The target was the STAS domain-containing protein from Thiomicrospira.

Target sequence: MSISSHVENKTLHLQVIGALTVDIFKEFESAYVQKQLDHIIIDLLQCKHIDSGGLGMLLQMRDRMGQDASNITIKNMSQEIQKTFEVVRFKQLFNMA

Starting antibody Fv, with heavy chain (HC) and light chain (LC) each numbered sequentially: VH: DVQLQESGPSLVKPSQTLSLTCSVTGDSISSGFWSWIRKFPGNRLEYMGFVYPTGVTLYNPSLKSRISITRDTSKNQYYLDLNSVTTEDTATYYCANNQNGYWGQGTLVTVSA VL: DIVLTQSPATLSVTPGNSVSLSCRASQSVDSLLHWYQQKSHESPRLLIKYATELQSGIPSRFSGSGSGTDFTLSINSVETEDFGMYFCQQTDASPDTFGGGTKLEIK

This is the structural model for those sequences.
């Protein structure tokens, strides 16, 4: 289970494969920390599951990106993950595509 | 079963800071979402803000310059500070759990000289 | 802010009859619209979440419908314990907002 990422025009394109949990914390953090980024796009097309640790990792990313919802876009969520995000008000914190 | 109880002064003078405590039992405040809502005279409800399990907060923009929501996980309590109050801040203040829709009983705070 | 307009402001009903309460949003809130009841001297009680989902422990005579901008709370065969204030809340956009309420009272 891993992360695929690349930067293009100060935009990080980050794909999560499998589960977004603390098990991938180091890889997830290293994808964006210490980089000059205007925007992050998180693609969850191949993400099957997110737990409370994964939610915390997204919140930490947002805090480090300046706490602006327009800085982070999350796309291709499964119905289960989209419902989770609605429950926790992530539509108010992230741009949902 | 989660229970929430507001506590704090019932009278605050204008220009002072209104400080309230929400004591939570039946769940840890390190999980879930914990908010403050107030009801003005005339039954108008206003969402003030909440705190995530990580300590991150999301405030109503109309209050952002005056509001602080903090927590003490060792006491299982979270707090509201509202600075520079006026008589227009007179309201019943509720703490609530966003996930389950449970609210405390509310505490009336009057702002008066 | 998203404005939620509830109508009517007051609704008088004889117990046993059915009623519908309206909540209209100033822009789409998808299905992120919730209904609360508040009786005198009590805290608000969640009735319906996500427009249509009945909260556990709430009688089945309550139901919700709608999406987008137009939402309805229905109470079939109103009982005397149902009298009080009803509020809608949206959680789609920051800040969360509430409607002005509908008072349900005995006719």
């Amino acid at each position: 289970m891993s992360i695929s990422s690349h930067v293009e025009n100060k935009t990080l394109h980050l794909q999560v494969i499998g589960a977004l949990t603390v098990d991938i914390f180091k890889e997830f953090e290293s994808a964006y920390v210490q980089k000059q980024l205007d925007h992050i796009i998180i693609d969850l097309l191949q993400c099957k599951h997110i737990d409370s640790g994964g939610l915390g990792m997204l919140l930490q990313m947002r805090d480090r990106m300046g706490q602006d919802a327009s800085n982070i876009t999350i796309k291709n969520m499964s119905q289960e993950i989209q419902k989770t995000f609605e429950v926790v008000r992530f539509k108010q914190l992230f741009n949902m595509a | 079963d989660v229970q929430l109880q507001e506590s704090g002064p019932s009278l605050v003078k204008p220009s002072q800071t209104l400080s309230l405590t929400c004591s939570v039992t039946g769940d840890s405040i390190s999980s879930g979402f914990w908010s403050w809502i107030r009801k003005f005279p005339g039954n108008r409800l206003e969402y003030m803000g909440f705190v995530y399990p990580t300590g991150v907060t999301l405030y109503n923009p109309s209050l952002k310059s005056r509001i602080s929501i903090t927590r003490d996980t060792s006491k299982n309590q979270y707090y509201l500070d509202l600075n520079s109050v006026t008589t227009e801040d007179t309201a019943t203040y509720y703490c609530a759990n966003n996930q389950n829709g449970y609210w405390g009983q509310g505490t009336l705070v009057t702002v008066s000289a | 802010d998203i404005v939620l307009t509830q109508s009517p402001a007051t609704l008088s009903v004889t117990p046993g009859n059915s009623v519908s309460l309206s909540c209209r949003a100033s822009q789409s809130v998808d299905s992120l619209l919730h209904w609360y009841q508040q009786k005198s001297h009590e805290s608000p009680r969640l009735l319906i979440k996500y427009a249509t989902e009945l909260q556990s422990g709430i009688p089945s005579r309550f139901s919700g419908s709608g999406s987008g901008t137009d939402f309805t709370l229905s109470i079939n065969s109103v009982e005397t314990e149902d009298f009080g204030m009803y509020f809608c809340q949206q959680t789609d956009a920051s800040p969360d907002t509430f409607g002005g309420g509908t008072k349900l009272e005995i006719k």

Every structure here, and every gain, loss or tie, was computed rather than measured.

## Round 1: HC Y52T + LC T91I

We began with two edits, taking the starting design as the reference. HC Y52, in CDR-H2, lay against target L59, V88, F90 and L93 and hydrogen-bonded to the V88 backbone. LC T91, in CDR-L3, touched target R89 and made a backbone hydrogen bond to Q92.

When both edits went in, predicted affinity fell. The variant could not be placed reliably on the target. Losing the aromatic ring was a plausible cause, but this round could not separate the edits.

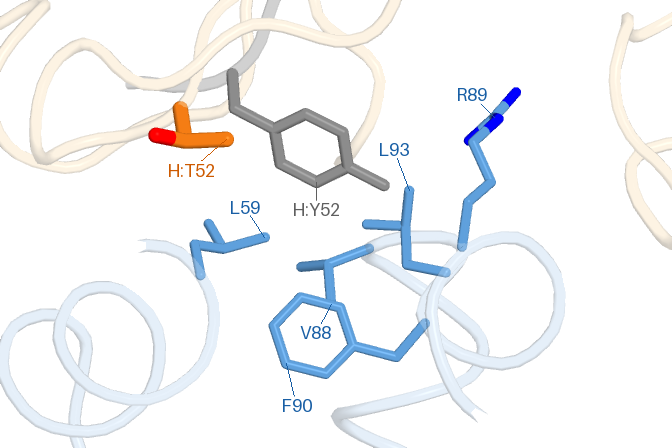
HC Y52T near target L59, V88, R89, F90 and L93, with the old side chain gray, the new one orange and target residues blue. In every panel, a dashed line is a polar contact in that particular model; the discussion ignores those that don't recur across predictions.

## Round 2: LC D96H

LC D96, also in CDR-L3, formed a salt bridge with target R89, a loop residue, and a hydrogen bond with Q92.

We examined predicted binding for the histidine variant and found a large loss, with no trustworthy bound structure. Histidine is bulkier and mostly neutral, so it probably could not replace a carboxylate facing arginine.

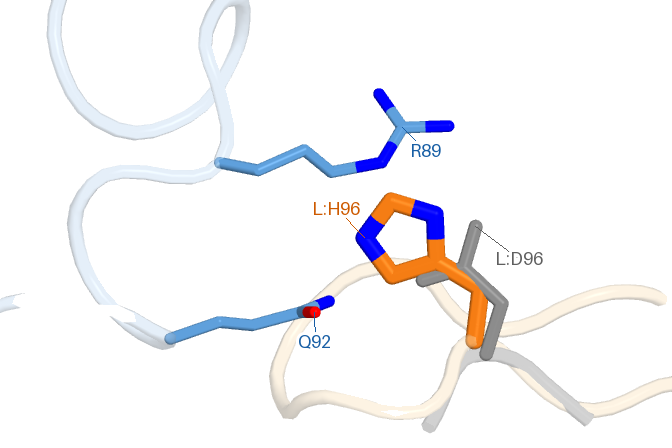
LC D96H, laid onto the reference pose, with target R89 and Q92.

## Round 3: LC D30W + LC A93T

LC D30, in CDR-L1, made a salt bridge with target K91, while LC A93, in CDR-L3, only grazed target Q92.

The binder bearing both edits was predicted to engage the target far less tightly than the reference, and its placement was uncertain. Trading a lysine's charge partner for a large indole may have hurt, though the threonine could also have contributed.

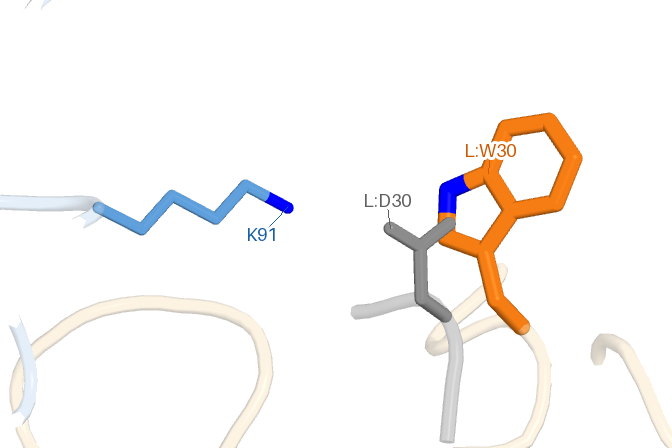
LC D30W with target K91.

## Round 4: LC D96Q

Here glutamine replaced the aspartate that held target R89 and Q92.

Per the model, this edit probably impaired recognition, and again no dependable pose emerged. The predicted loss was smaller than with histidine. An amide can still hydrogen-bond but cannot form a salt bridge, which suggested that the charge itself mattered.

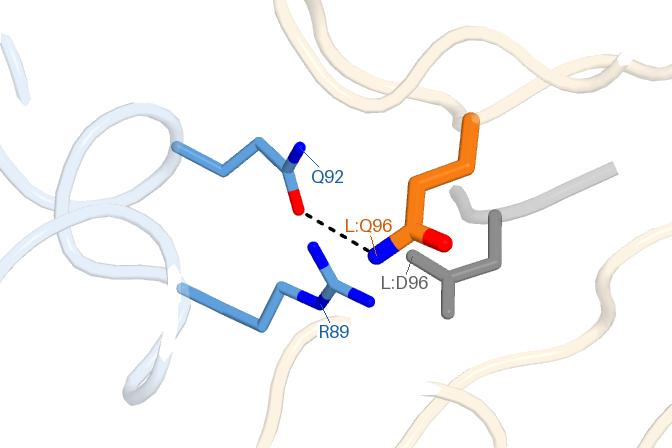
LC D96Q with target R89 and Q92.

## Round 5: HC Y52T

This time the threonine came alone, replacing the ring that spanned target L59, V88, F90 and L93.

With this edit, modelled binding was severely compromised, and the complex was unresolved. Threonine was probably too short to cover that hydrophobic patch or reach the target's backbone. The pair in round 1 had fared less badly, hinting that LC T91I softened the loss, but no reliable structure showed how.

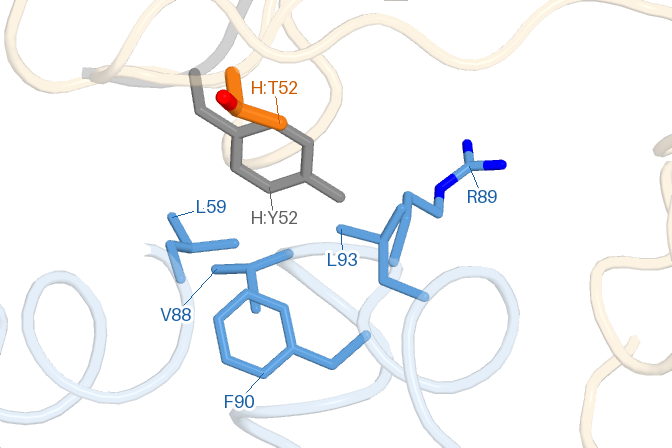
HC Y52T with target L59, V88, R89, F90 and L93.

## Round 6: LC S94L + LC D96L

Two polar CDR-L3 residues became leucine. LC S94 had rested against target Q92, and LC D96 had bonded to both R89 and Q92.

When we put these into the binder, predicted affinity dropped steeply, leaving no credible pose. Hydrophobic side chains probably suited these polar partners poorly. That fitted the other replacements of LC D96, although the share due to LC S94L remained unknown.

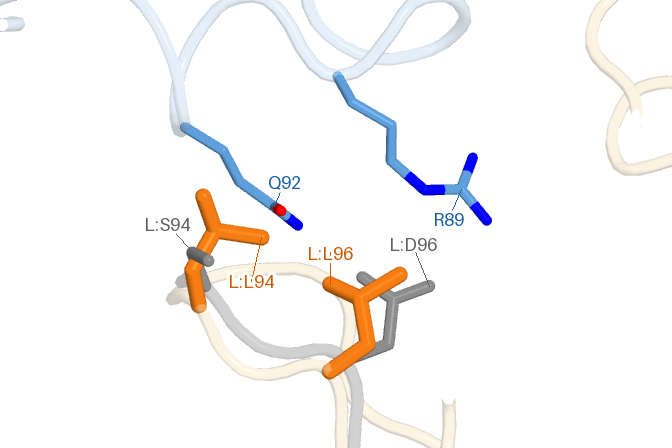
LC S94L + LC D96L, laid onto the reference pose, with target R89 and Q92.

## Round 7: HC Q99V

HC Q99, in CDR-H3, made only glancing contact with V87 on a target helix.

For the valine variant, the computed result was a gain in binding over the reference. HC V99 now sat snugly against target V87, and a compact nonpolar side chain was presumably a better neighbour there than a flexible amide. This design became the reference.

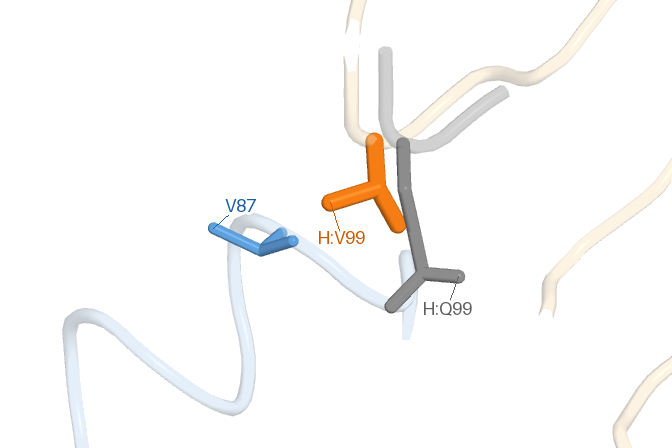
HC Q99V with target V87.

## Round 8: HC L58S

In the new reference, HC L58 of CDR-H2 leaned on target Q92 and L93.

The binder bearing serine was predicted to engage the target about as tightly as the reference. HC S58 kept just a faint contact with L93, so the leucine's packing apparently contributed little. The edit was not kept.

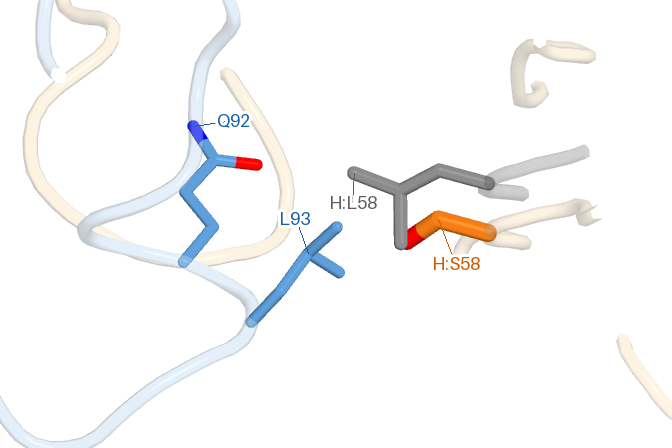
HC L58S with target Q92 and L93.

## Round 9: LC L32T

LC L32, in CDR-L1, lay against target E86.

According to the model, threonine here probably weakened recognition. It made no lasting contact with the target. Although glutamate ends in a charge, its stem offers a nonpolar surface, which leucine could likely reach and the shorter threonine could not.

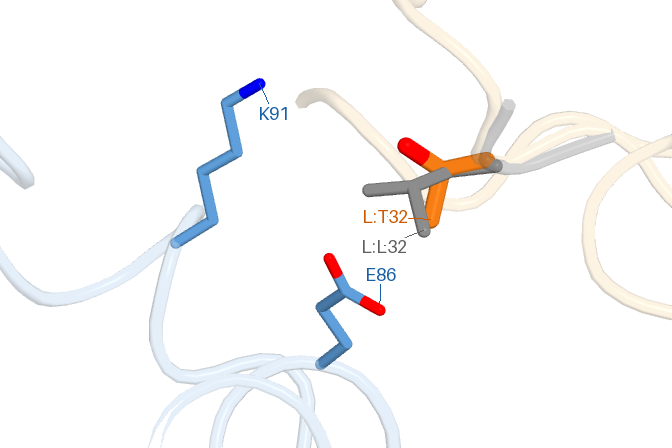
LC L32T with target E86 and K91.

## Round 10: HC T54S

HC T54, in CDR-H2, brushed target G56 and L59.

With serine in its place, modelled binding was essentially untouched. HC S54 still skimmed L59, and the missing methyl group had apparently been doing little. The reference stayed as it was.

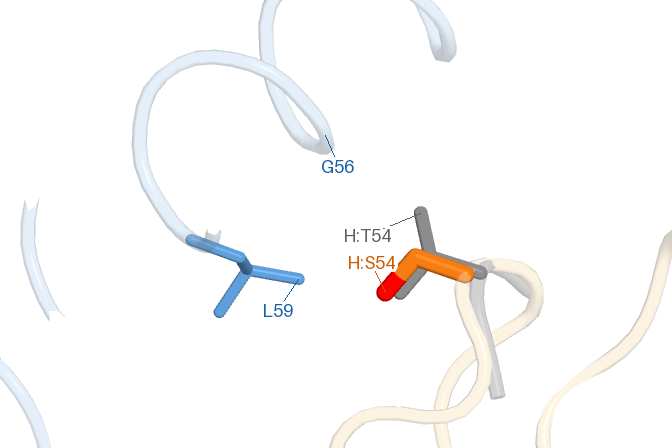
HC T54S with target G56 and L59.

## Round 11: HC N98W

HC N98, in CDR-H3, was only lightly in contact with target R89.

When tryptophan went in, predicted affinity fell, and the binder could not be positioned with confidence. An indole can stack against arginine, but here it may have been too large for the space around R89.

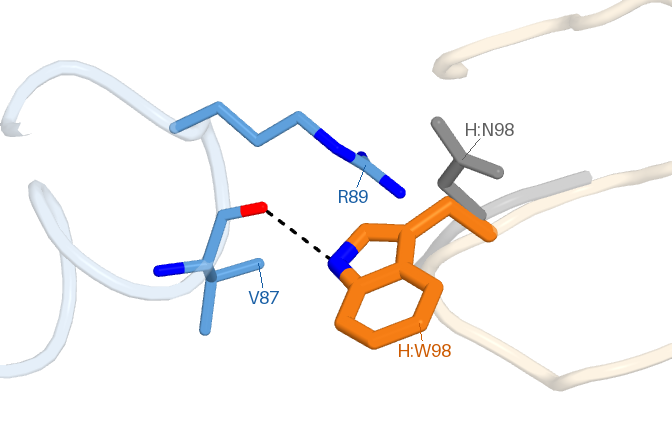
HC N98W with target V87 and R89.

## Round 12: HC N98D

The same asparagine, at the edge of target R89, now became aspartate.

Examining predicted binding for this variant, we found a gain over the reference. HC D98 formed a salt bridge with R89, adding charge with almost no change in size. That apparently outweighed two lost contacts, HC Y52 with target V88 and HC L58 with target L93. This became the reference, carrying HC N98D + HC Q99V.

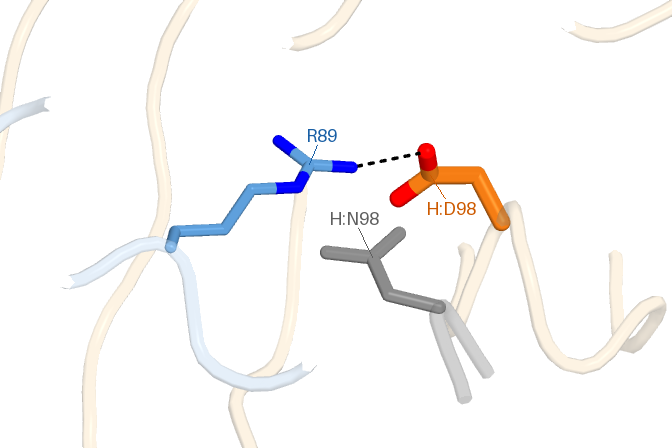
HC N98D with target R89.

## Round 13: HC L58I

By now HC L58 rested on target Q92, and the edit swapped it for its isomer.

The isoleucine variant was predicted to engage the target less tightly than the reference. HC I58 lay against target L93 instead, and HC Y52 regained target V88. These contacts did not explain the loss, since serine had earlier given up Q92 at no evident cost. Branching close to the backbone may have been awkward here.

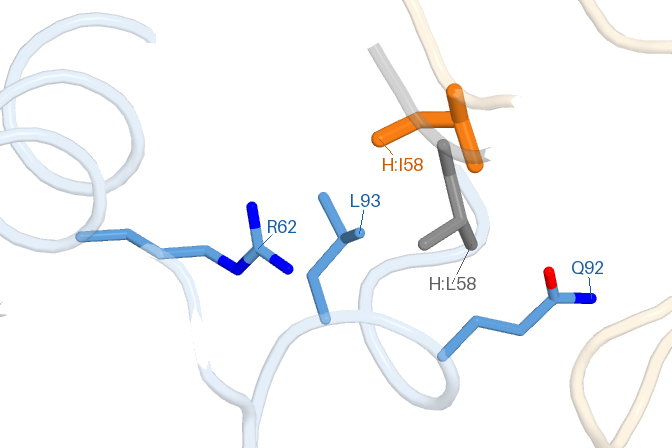
HC L58I with target R62, Q92 and L93.

## Round 14: LC Y50D + LC D92A

LC Y50, in CDR-L2, lightly touched target K83, E86 and V87. LC D92, in CDR-L3, formed a salt bridge with target K91.

Per the model, the pair probably impaired recognition severely. LC D50 gained a salt bridge with K83, while LC A92 merely grazed K91 and Q92. Packing shifted too: HC Y52 and HC V99 picked up target V88 and V87, while HC F33 and HC L58 lost target R89 and Q92. The new salt bridge seemingly could not make up for the lost one and the missing ring, though neither edit was tested alone.

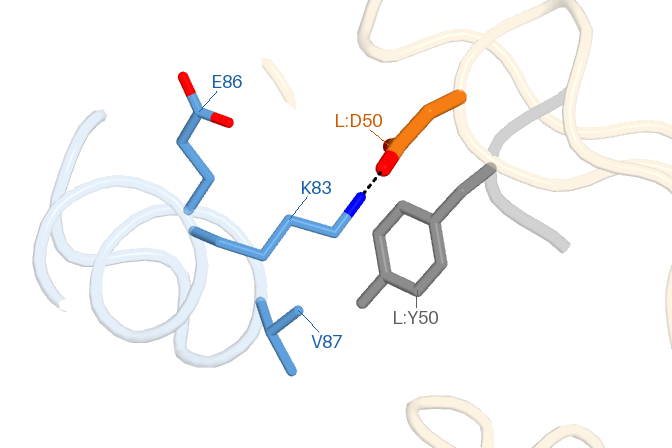
LC Y50D with target K83, E86 and V87.

## Round 15: HC V56G + HC G101F

HC V56, in CDR-H2, sat against target L59, whereas HC G101, in CDR-H3, had no stable contact with the target.

With both edits made, modelled binding improved. HC F101 still made no regular contact, and HC G56 only skimmed target D63 and Q67. The larger change was at HC Y52, which now lay against target D63 and hydrogen-bonded to R62 and D63, giving up F90 and the bond to the V88 backbone. HC F33 also lost target R89.

Glycine may have let CDR-H2 settle differently, or phenylalanine may have acted indirectly, so neither could take sole credit. Both were carried into the new reference.

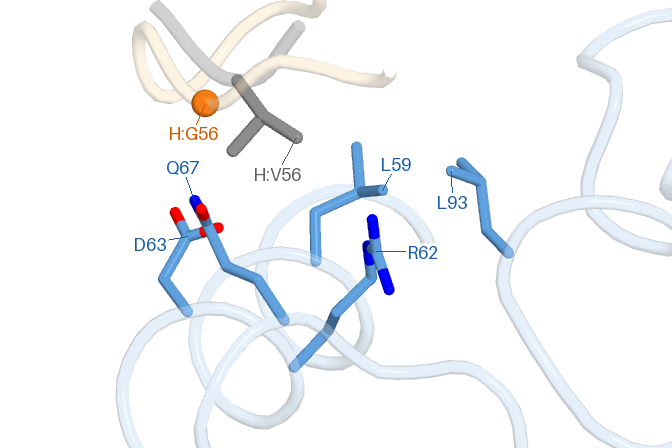
HC V56G with target L59, R62, D63, Q67 and L93.

## Round 16: HC D98H + LC Q89E

HC D98 pressed against target R89 and formed a salt bridge with it. LC Q89, in CDR-L3, just reached the same arginine.

When these edits went in, predicted affinity declined. HC H98 kept the packing but offered only a hydrogen bond, and LC E89 made no persistent target contact. HC F50 also lost target R89, although an unfavourable approach between LC D30 and target E86 disappeared. The likeliest reading was that a well-placed charge had been traded for one that found no partner on the target.

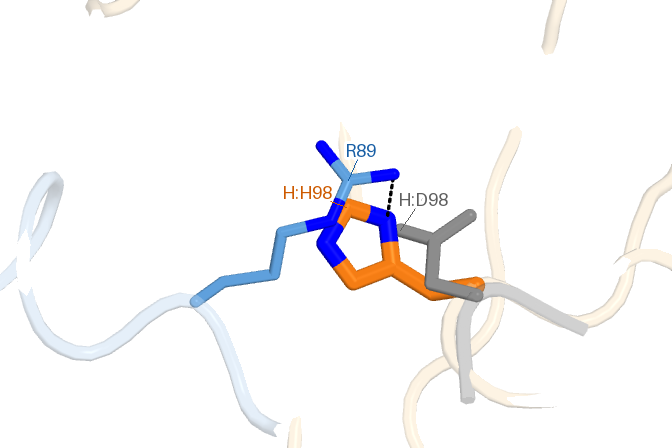
HC D98H with target R89.

## What this target wanted

The best design was the one from round 15, carrying HC V56G + HC N98D + HC Q99V + HC G101F. It was predicted to bind far better than the starting design, with a confidently modelled interface.

Final sequence: VH: DVQLQESGPSLVKPSQTLSLTCSVTGDSISSGFWSWIRKFPGNRLEYMGFVYPTGGTLYNPSLKSRISITRDTSKNQYYLDLNSVTTEDTATYYCANDVNFYWGQGTLVTVSA VL: DIVLTQSPATLSVTPGNSVSLSCRASQSVDSLLHWYQQKSHESPRLLIKYATELQSGIPSRFSGSGSGTDFTLSINSVETEDFGMYFCQQTDASPDTFGGGTKLEIK

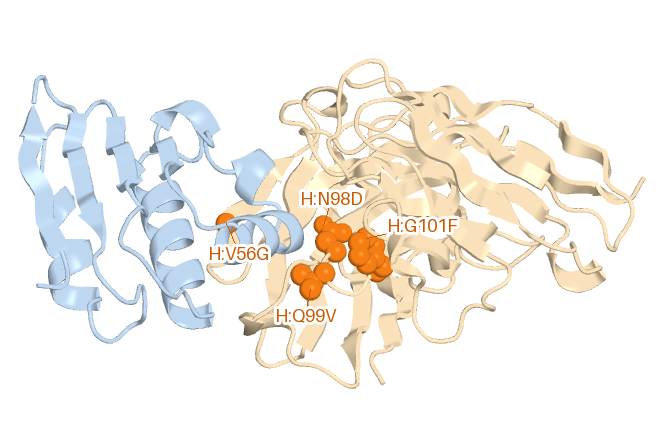
The whole final complex, with the target pale blue, the binder pale orange and the side chains that differ from the start as orange spheres.

Above all, the predictions favoured carboxylates facing the target's basic residues. Target R89 paired with LC D96 and HC D98, with HC F50 and LC T91 alongside. Target K91 paired with LC D30 and LC D92, though those two were only ever edited in pairs with other positions.

They also favoured keeping the tyrosine at HC 52, where it ended up covering target L59 and L93 and hydrogen-bonding to R62 and D63, and the leucine at LC 32, against target E86. Valine was preferred to glutamine at HC 99, although its contact with target V87 did not persist in the final model. HC G56 and HC F101 were supported only together, while HC 54 and HC 58 tolerated serine when tested.

The predictions argued against removing the acids around target R89 and K91, shortening HC Y52 or LC L32, and placing tryptophan at HC 98 or isoleucine at HC 58.